Client: A lone tryptophan sits at the binding site of my target, an XRE family transcriptional regulator from Parafrankia sp. EUN1f.

The target sequence is: MMAVMASTTVRVDGTEIRRRRIWLRYPQREMAAKIGMDQGYLSRLECGRRDRVSVQMLARIEAHLGRLDEPASTPRPSIPVESS

My starting antibody Fv is: VH: QVQLQQSDAELVKPGASVKISCKASGYTFTEYAMHWAKQKPEQGLEWIGYINPKKGSTKYNEKFKGKATLTADKSSSTAYMQLNSLTSEDSAVYFCKRGHLDHWGQGTTLTVSS VL: DIQMTQSPASLSVSVGETVTITCRASENIFPGLAWYQQKQGKSPQLLVYAVEELFDGVPSRFSGSGSGTQYSLKINSLQSEDFGSYYCQHYLRYPYTFGGGTRLEIK

Consultant: That tryptophan is Trp23. Antibody residues carry HC or LC for heavy or light chain, numbered sequentially along each, and unprefixed residues are the target's. The LC meets the helix around Ala63, the HC meets Trp23 and the loop around Pro71, and both reach Glu70. The structures and their effects on binding are all computed rather than measured, so they may be mistaken.

Client: HC Tyr32 rests against Trp23 and Thr74. What does HC Tyr32Pro do?

Consultant: This candidate ranks higher and becomes the parent sequence. The proline only grazes Pro71 and Ala72, so contacts alone don't explain the gain. Its ring restricts the backbone, which may hold CDR-H1 in a shape that suits the target's loop.

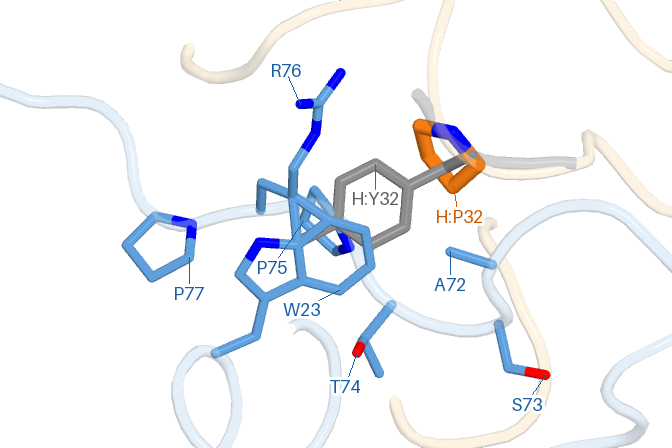
HC Tyr32Pro, with the old side chain gray, the new one orange, and target residues including Trp23, Ala72 and Thr74 blue. Dashes in these pictures mark polar contacts in a single prediction; the text counts only contacts that most of the models share.

Client: In CDR-L3, LC Tyr91 lies against Ala63 and hydrogen-bonds to its backbone. How about LC Tyr91Gln?

Consultant: It comes out far behind in the prediction, so the tyrosine stays. Glutamine finds no lasting contact, and although HC Ala33 now meets Glu70, LC Leu92 loses its packing against Ala59, Glu62 and Ala63. The rigid ring probably both positions the hydrogen bond and seats its neighbor on the helix.

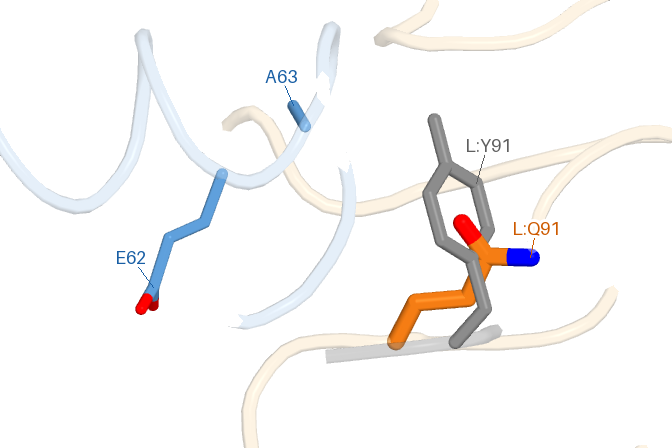
LC Tyr91Gln beside target Glu62 and Ala63.

Client: And HC Leu101Glu, in CDR-H3, where the leucine touches Leu24?

Consultant: That is expected to be a stronger binder, and the change joins HC Pro32 in the parent sequence. The glutamate hydrogen-bonds to Trp23, HC Pro32 settles against Ala72, and HC Ala33 forms a backbone hydrogen bond with Pro71. Tryptophan is largely hydrophobic, but its ring NH is a donor, and giving it an acceptor likely helps align the interface.

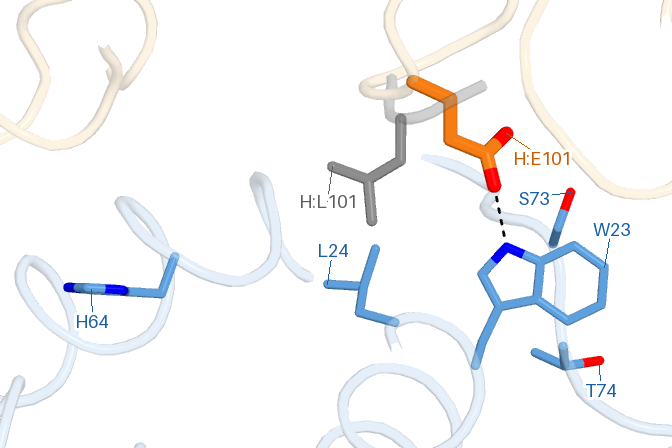
HC Leu101Glu with target Trp23, Leu24 and Ser73.

Client: LC Arg93 only brushes Arg67. What happens with LC Arg93Pro?

Consultant: The candidate ranks lower and is dropped. Proline brushes Arg67 too, but the binding pose moves. HC Glu101 picks up Thr74, while HC Glu31 loses its hydrogen bonds there and HC Pro32 leaves Ala72. Constraining the CDR-L3 backbone may disturb how both chains sit.

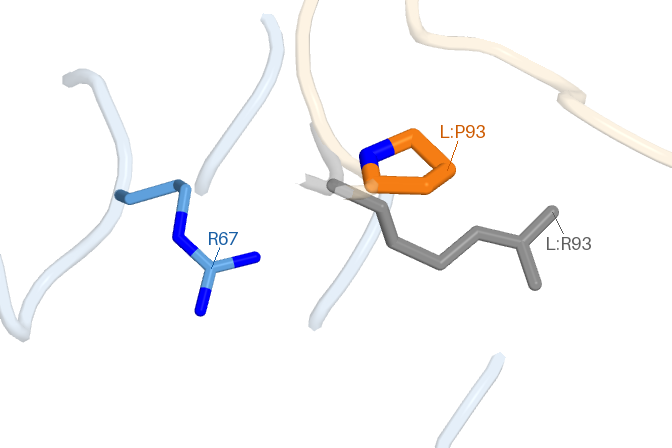
LC Arg93Pro near target Arg67, with the old binder overlaid on the new pose.

Client: LC Tyr96 hydrogen-bonds to Glu70. Where does LC Tyr96His land?

Consultant: Behind the parent sequence in the prediction. Histidine holds no stable contact, and the antibody repositions, with the backbone bond of HC Ala33 slipping from Pro71 to Ala72. Histidine can donate a hydrogen bond, but is probably too short to deliver this one.

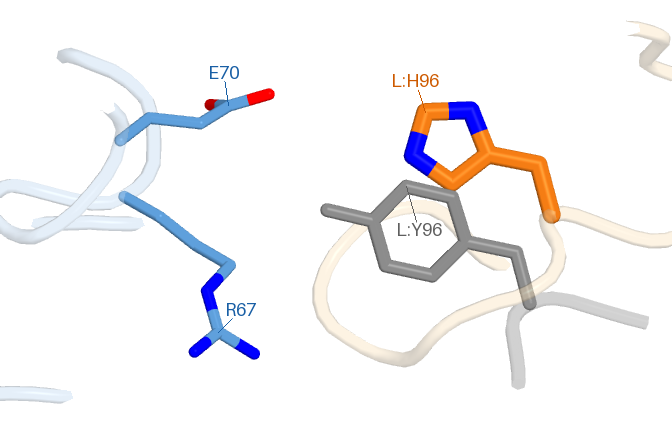
LC Tyr96His with target Arg67 and Glu70.

Client: In CDR-L2, LC Glu53 lies against Lys34 and His64, forming a salt bridge with the lysine. What about LC Glu53Gln?

Consultant: It ranks far lower, and the glutamate is retained. The modelled placement is too uncertain to describe new contacts. Glutamine has nearly the same shape without the charge, which suggests that attraction to Lys34 matters.

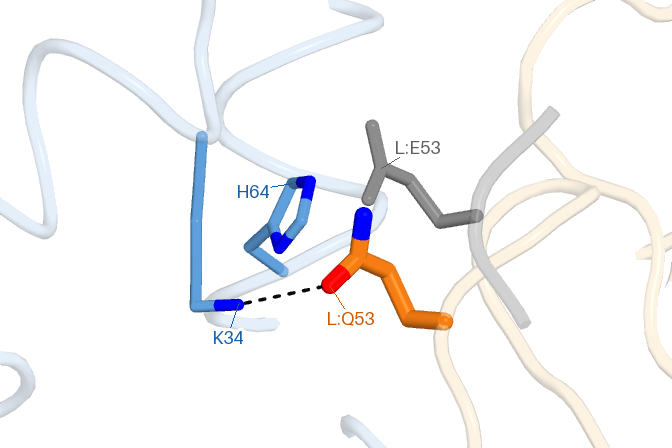
LC Glu53Gln alongside target Lys34 and His64.

Client: HC Glu31, in CDR-H1, hydrogen-bonds to the side chain and backbone of Thr74. How does HC Glu31Met fare?

Consultant: A weaker binder is expected, so it isn't kept. Methionine lies against Trp23 instead, HC Glu101 loses its hydrogen bond to that ring, and HC Pro32 and HC His100 lose packing. The hydrophobic contact apparently doesn't repay the polar bonds it costs.

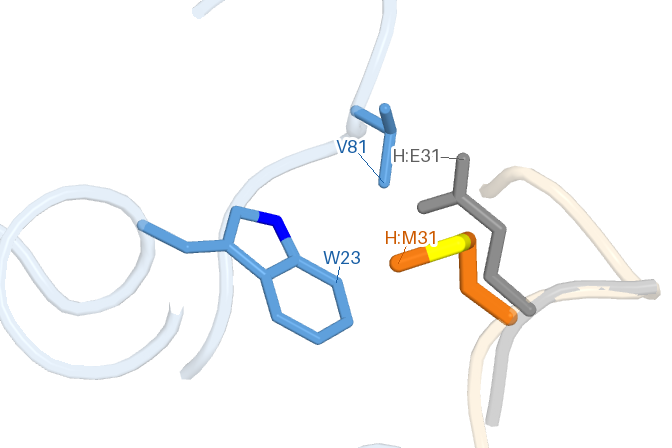
HC Glu31Met with target Trp23 and Val81, the old binder superimposed on the new pose.

Client: HC Lys54, in CDR-H2, has no consistent partner on the target. What comes of HC Lys54Leu?

Consultant: The two rank about level, and the parent sequence stands. Leucine finds no partner either, though HC Glu31 gives up a hydrogen bond to Thr74. This position seems to lie outside the working interface.

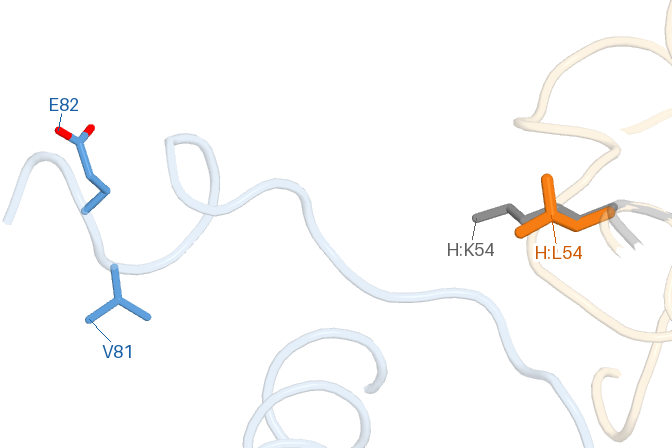
HC Lys54Leu with target Val81 and Glu82.

Client: LC Tyr94 leans on Arg67 and hydrogen-bonds to both it and Glu70. What is predicted for LC Tyr94Phe?

Consultant: A much weaker binder, so it is set aside. Phenylalanine keeps no steady hold and the complex rearranges, with HC Glu31 leaving Thr74 for Arg19 and Trp23. Only a hydroxyl is removed, so that group is probably an anchor. It can accept a hydrogen bond from arginine while donating to glutamate, which a bare ring cannot match.

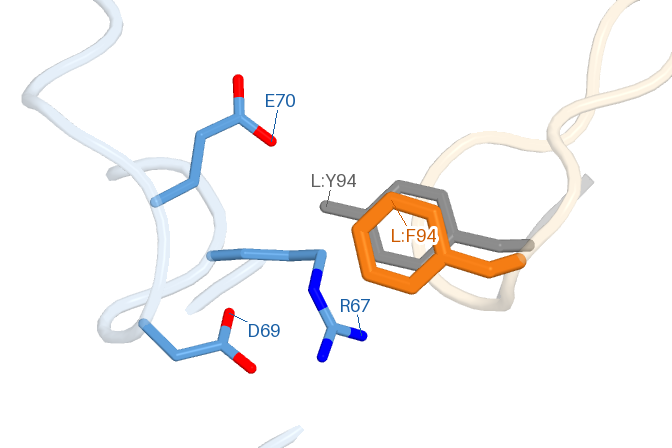
LC Tyr94Phe with target Arg67, Asp69 and Glu70.

Client: In CDR-L1, LC Phe30 skims Ala59 and Arg60. What does LC Phe30Leu give?

Consultant: It ranks lower and isn't carried forward. Leucine skims only Ala59, and HC Glu31 loses its bond to the Thr74 backbone. The larger ring may cover the helix better, but such faint contacts don't clearly explain the result.

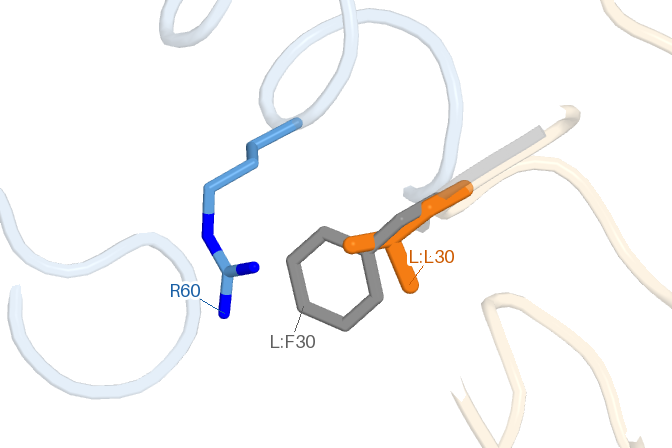
LC Phe30Leu near target Arg60.

Client: LC Leu92 nestles against Ala59, Glu62 and Ala63, and its backbone hydrogen-bonds to Arg67. How does LC Leu92Arg compare?

Consultant: The prediction puts it behind, so leucine remains. Arginine keeps the backbone bond and the Ala59 contact, but loses Glu62 and Ala63. No salt bridge to Glu62 appears, so a nearby opposite charge is no guarantee of pairing. This alanine-lined helix face likely prefers a compact hydrophobic side chain.

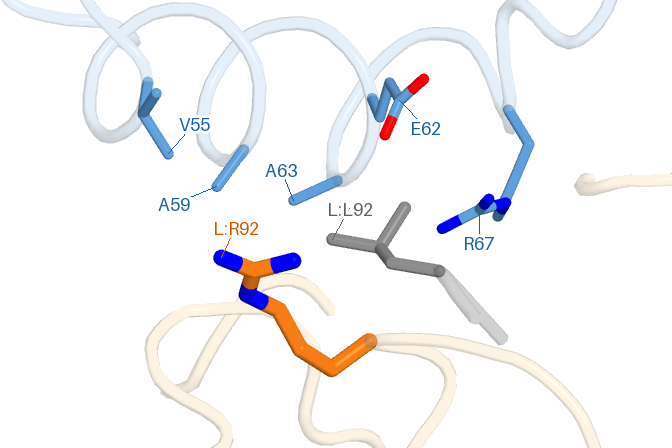
LC Leu92Arg with target Ala59, Glu62, Ala63 and Arg67.

Client: Back at LC Tyr96 and its hydrogen bond to Glu70, what about LC Tyr96Asn?

Consultant: This candidate ranks lower, leaving the parent sequence as it is. Asparagine makes no persistent contact, and the pose changes, with HC Glu31 and HC Pro32 moving onto Trp23. As with histidine, polarity seems insufficient without tyrosine's reach.

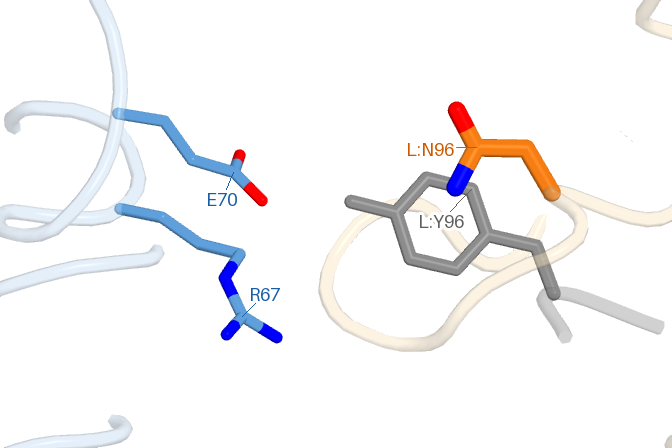
LC Tyr96Asn beside target Arg67 and Glu70.

Client: HC Pro32 currently sits against Ala72. What if HC Pro32Tyr restores the original residue?

Consultant: It comes out far behind in the prediction, and proline stays. Tyrosine touches Ala72 and Trp23 and hydrogen-bonds to the latter, but the antibody shifts, breaking the bonds from HC Glu31 to Thr74 and from HC Ala33 to Pro71. Its own contacts seem to come at its neighbors' expense. Proline is thus favored over tyrosine with either leucine or glutamate at HC position 101.

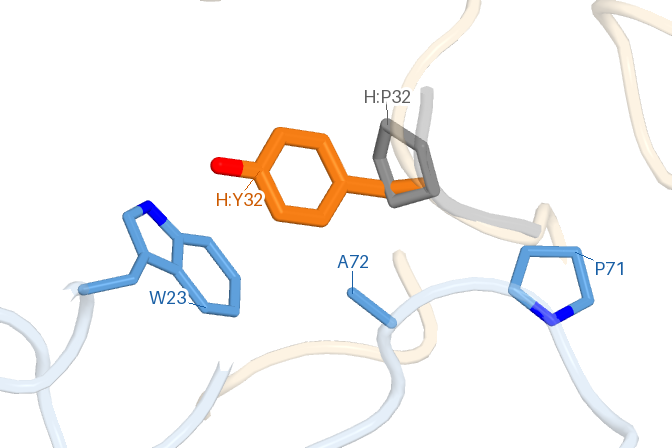
HC Pro32Tyr with target Trp23, Pro71 and Ala72, the old binder laid over the new pose.

Client: What does LC Tyr91Leu do, given the tyrosine's packing and hydrogen bond at Ala63?

Consultant: It is expected to be a far weaker binder and is dropped. Leucine doesn't engage the target reliably, and in the altered pose HC His35 loses Glu70 and HC Glu31 loses Thr74. Neither polar glutamine nor hydrophobic leucine substitutes, suggesting that the site needs tyrosine's combination of ring and hydroxyl.

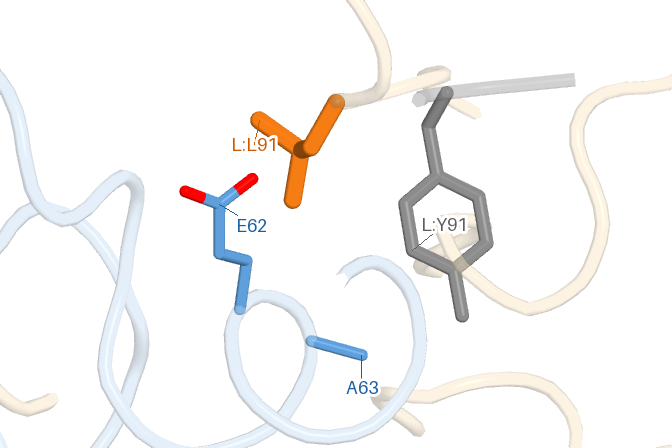
LC Tyr91Leu next to target Glu62 and Ala63.

Client: And HC Glu31Ser, replacing the glutamate that hydrogen-bonds to Thr74 and its backbone?

Consultant: That comes out ahead in the prediction and enters the parent sequence. Serine gives up the backbone bond, keeps a hydrogen bond to Thr74, and fits against Ser73 and Thr74. A short polar side chain probably lets the loops sit closer than glutamate does, while supplying the bond that methionine lacks.

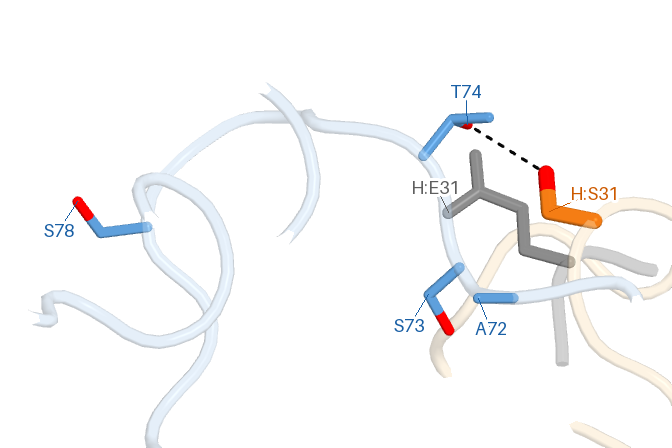
HC Glu31Ser with target Ala72, Ser73 and Thr74.

Client: LC Arg93 has just that glancing contact with Arg67. How does LC Arg93Gln rank?

Consultant: About the same, so arginine is kept. Glutamine touches Arg67 just as lightly. The positive charge appears dispensable, which supports the idea that proline's cost here comes from its backbone constraint.

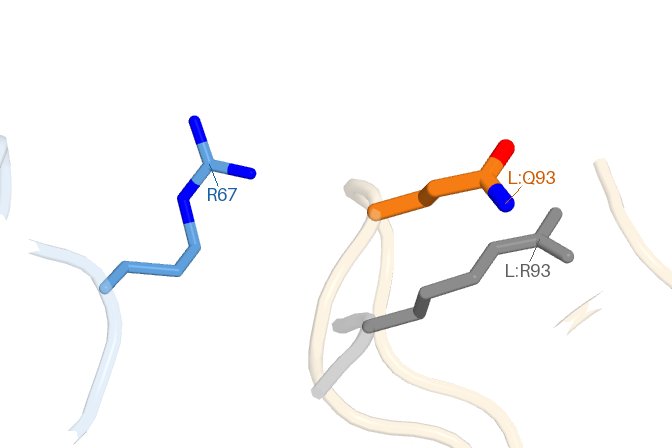
LC Arg93Gln near target Arg67.

Client: Which design is best overall?

Consultant: The one carrying HC Glu31Ser, HC Tyr32Pro and HC Leu101Glu, with the LC unchanged. It ranks far higher than the start, and its interface is predicted with confidence.

Its sequence is: VH: QVQLQQSDAELVKPGASVKISCKASGYTFTSPAMHWAKQKPEQGLEWIGYINPKKGSTKYNEKFKGKATLTADKSSSTAYMQLNSLTSEDSAVYFCKRGHEDHWGQGTTLTVSS VL: DIQMTQSPASLSVSVGETVTITCRASENIFPGLAWYQQKQGKSPQLLVYAVEELFDGVPSRFSGSGSGTQYSLKINSLQSEDFGSYYCQHYLRYPYTFGGGTRLEIK

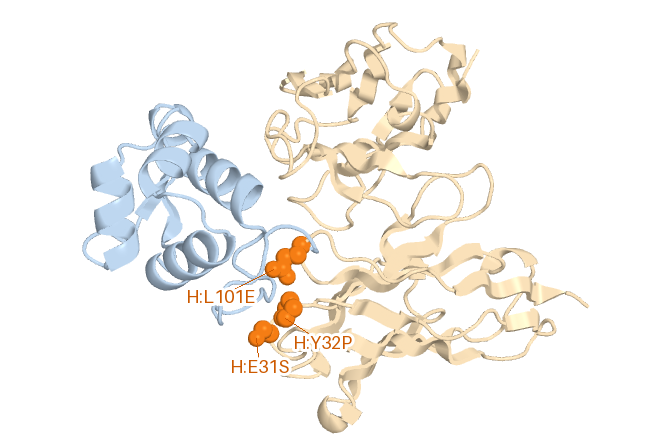
The whole final complex, with the target pale blue, the binder pale orange, and side chains that differ from the start as orange spheres.

Client: So what does this target want from a binder?

Consultant: On the LC, the predictions favor tyrosines whose hydroxyls reach polar partners: LC Tyr91 to the Ala63 backbone, LC Tyr94 to Arg67 and Glu70, and LC Tyr96 to Glu70. They also favor a negative charge at LC Glu53 facing Lys34, hydrophobic LC Leu92 on the helix, and phenylalanine over leucine at LC position 30.

On the HC, they favor a close fit to the loop from Glu70 to Thr74. That means small, polar HC Ser31, rigid HC Pro32, and an acceptor at HC Glu101, which bonds to Trp23 and Ser73 in the final model. There, HC His35 and HC His100 also bond to Glu70, and HC Ala33 to the Pro71 backbone, though no candidate varies them.

Leucine at HC position 54 and glutamine at LC position 93 look tolerated. The predictions argue against shortening the CDR-L3 tyrosines or removing their hydroxyls, neutralizing LC Glu53, and placing arginine at LC position 92 or proline at LC position 93. They also disfavor methionine at HC position 31 and tyrosine at HC position 32, which gain contact with Trp23 but appear to loosen the hold on the target's loop.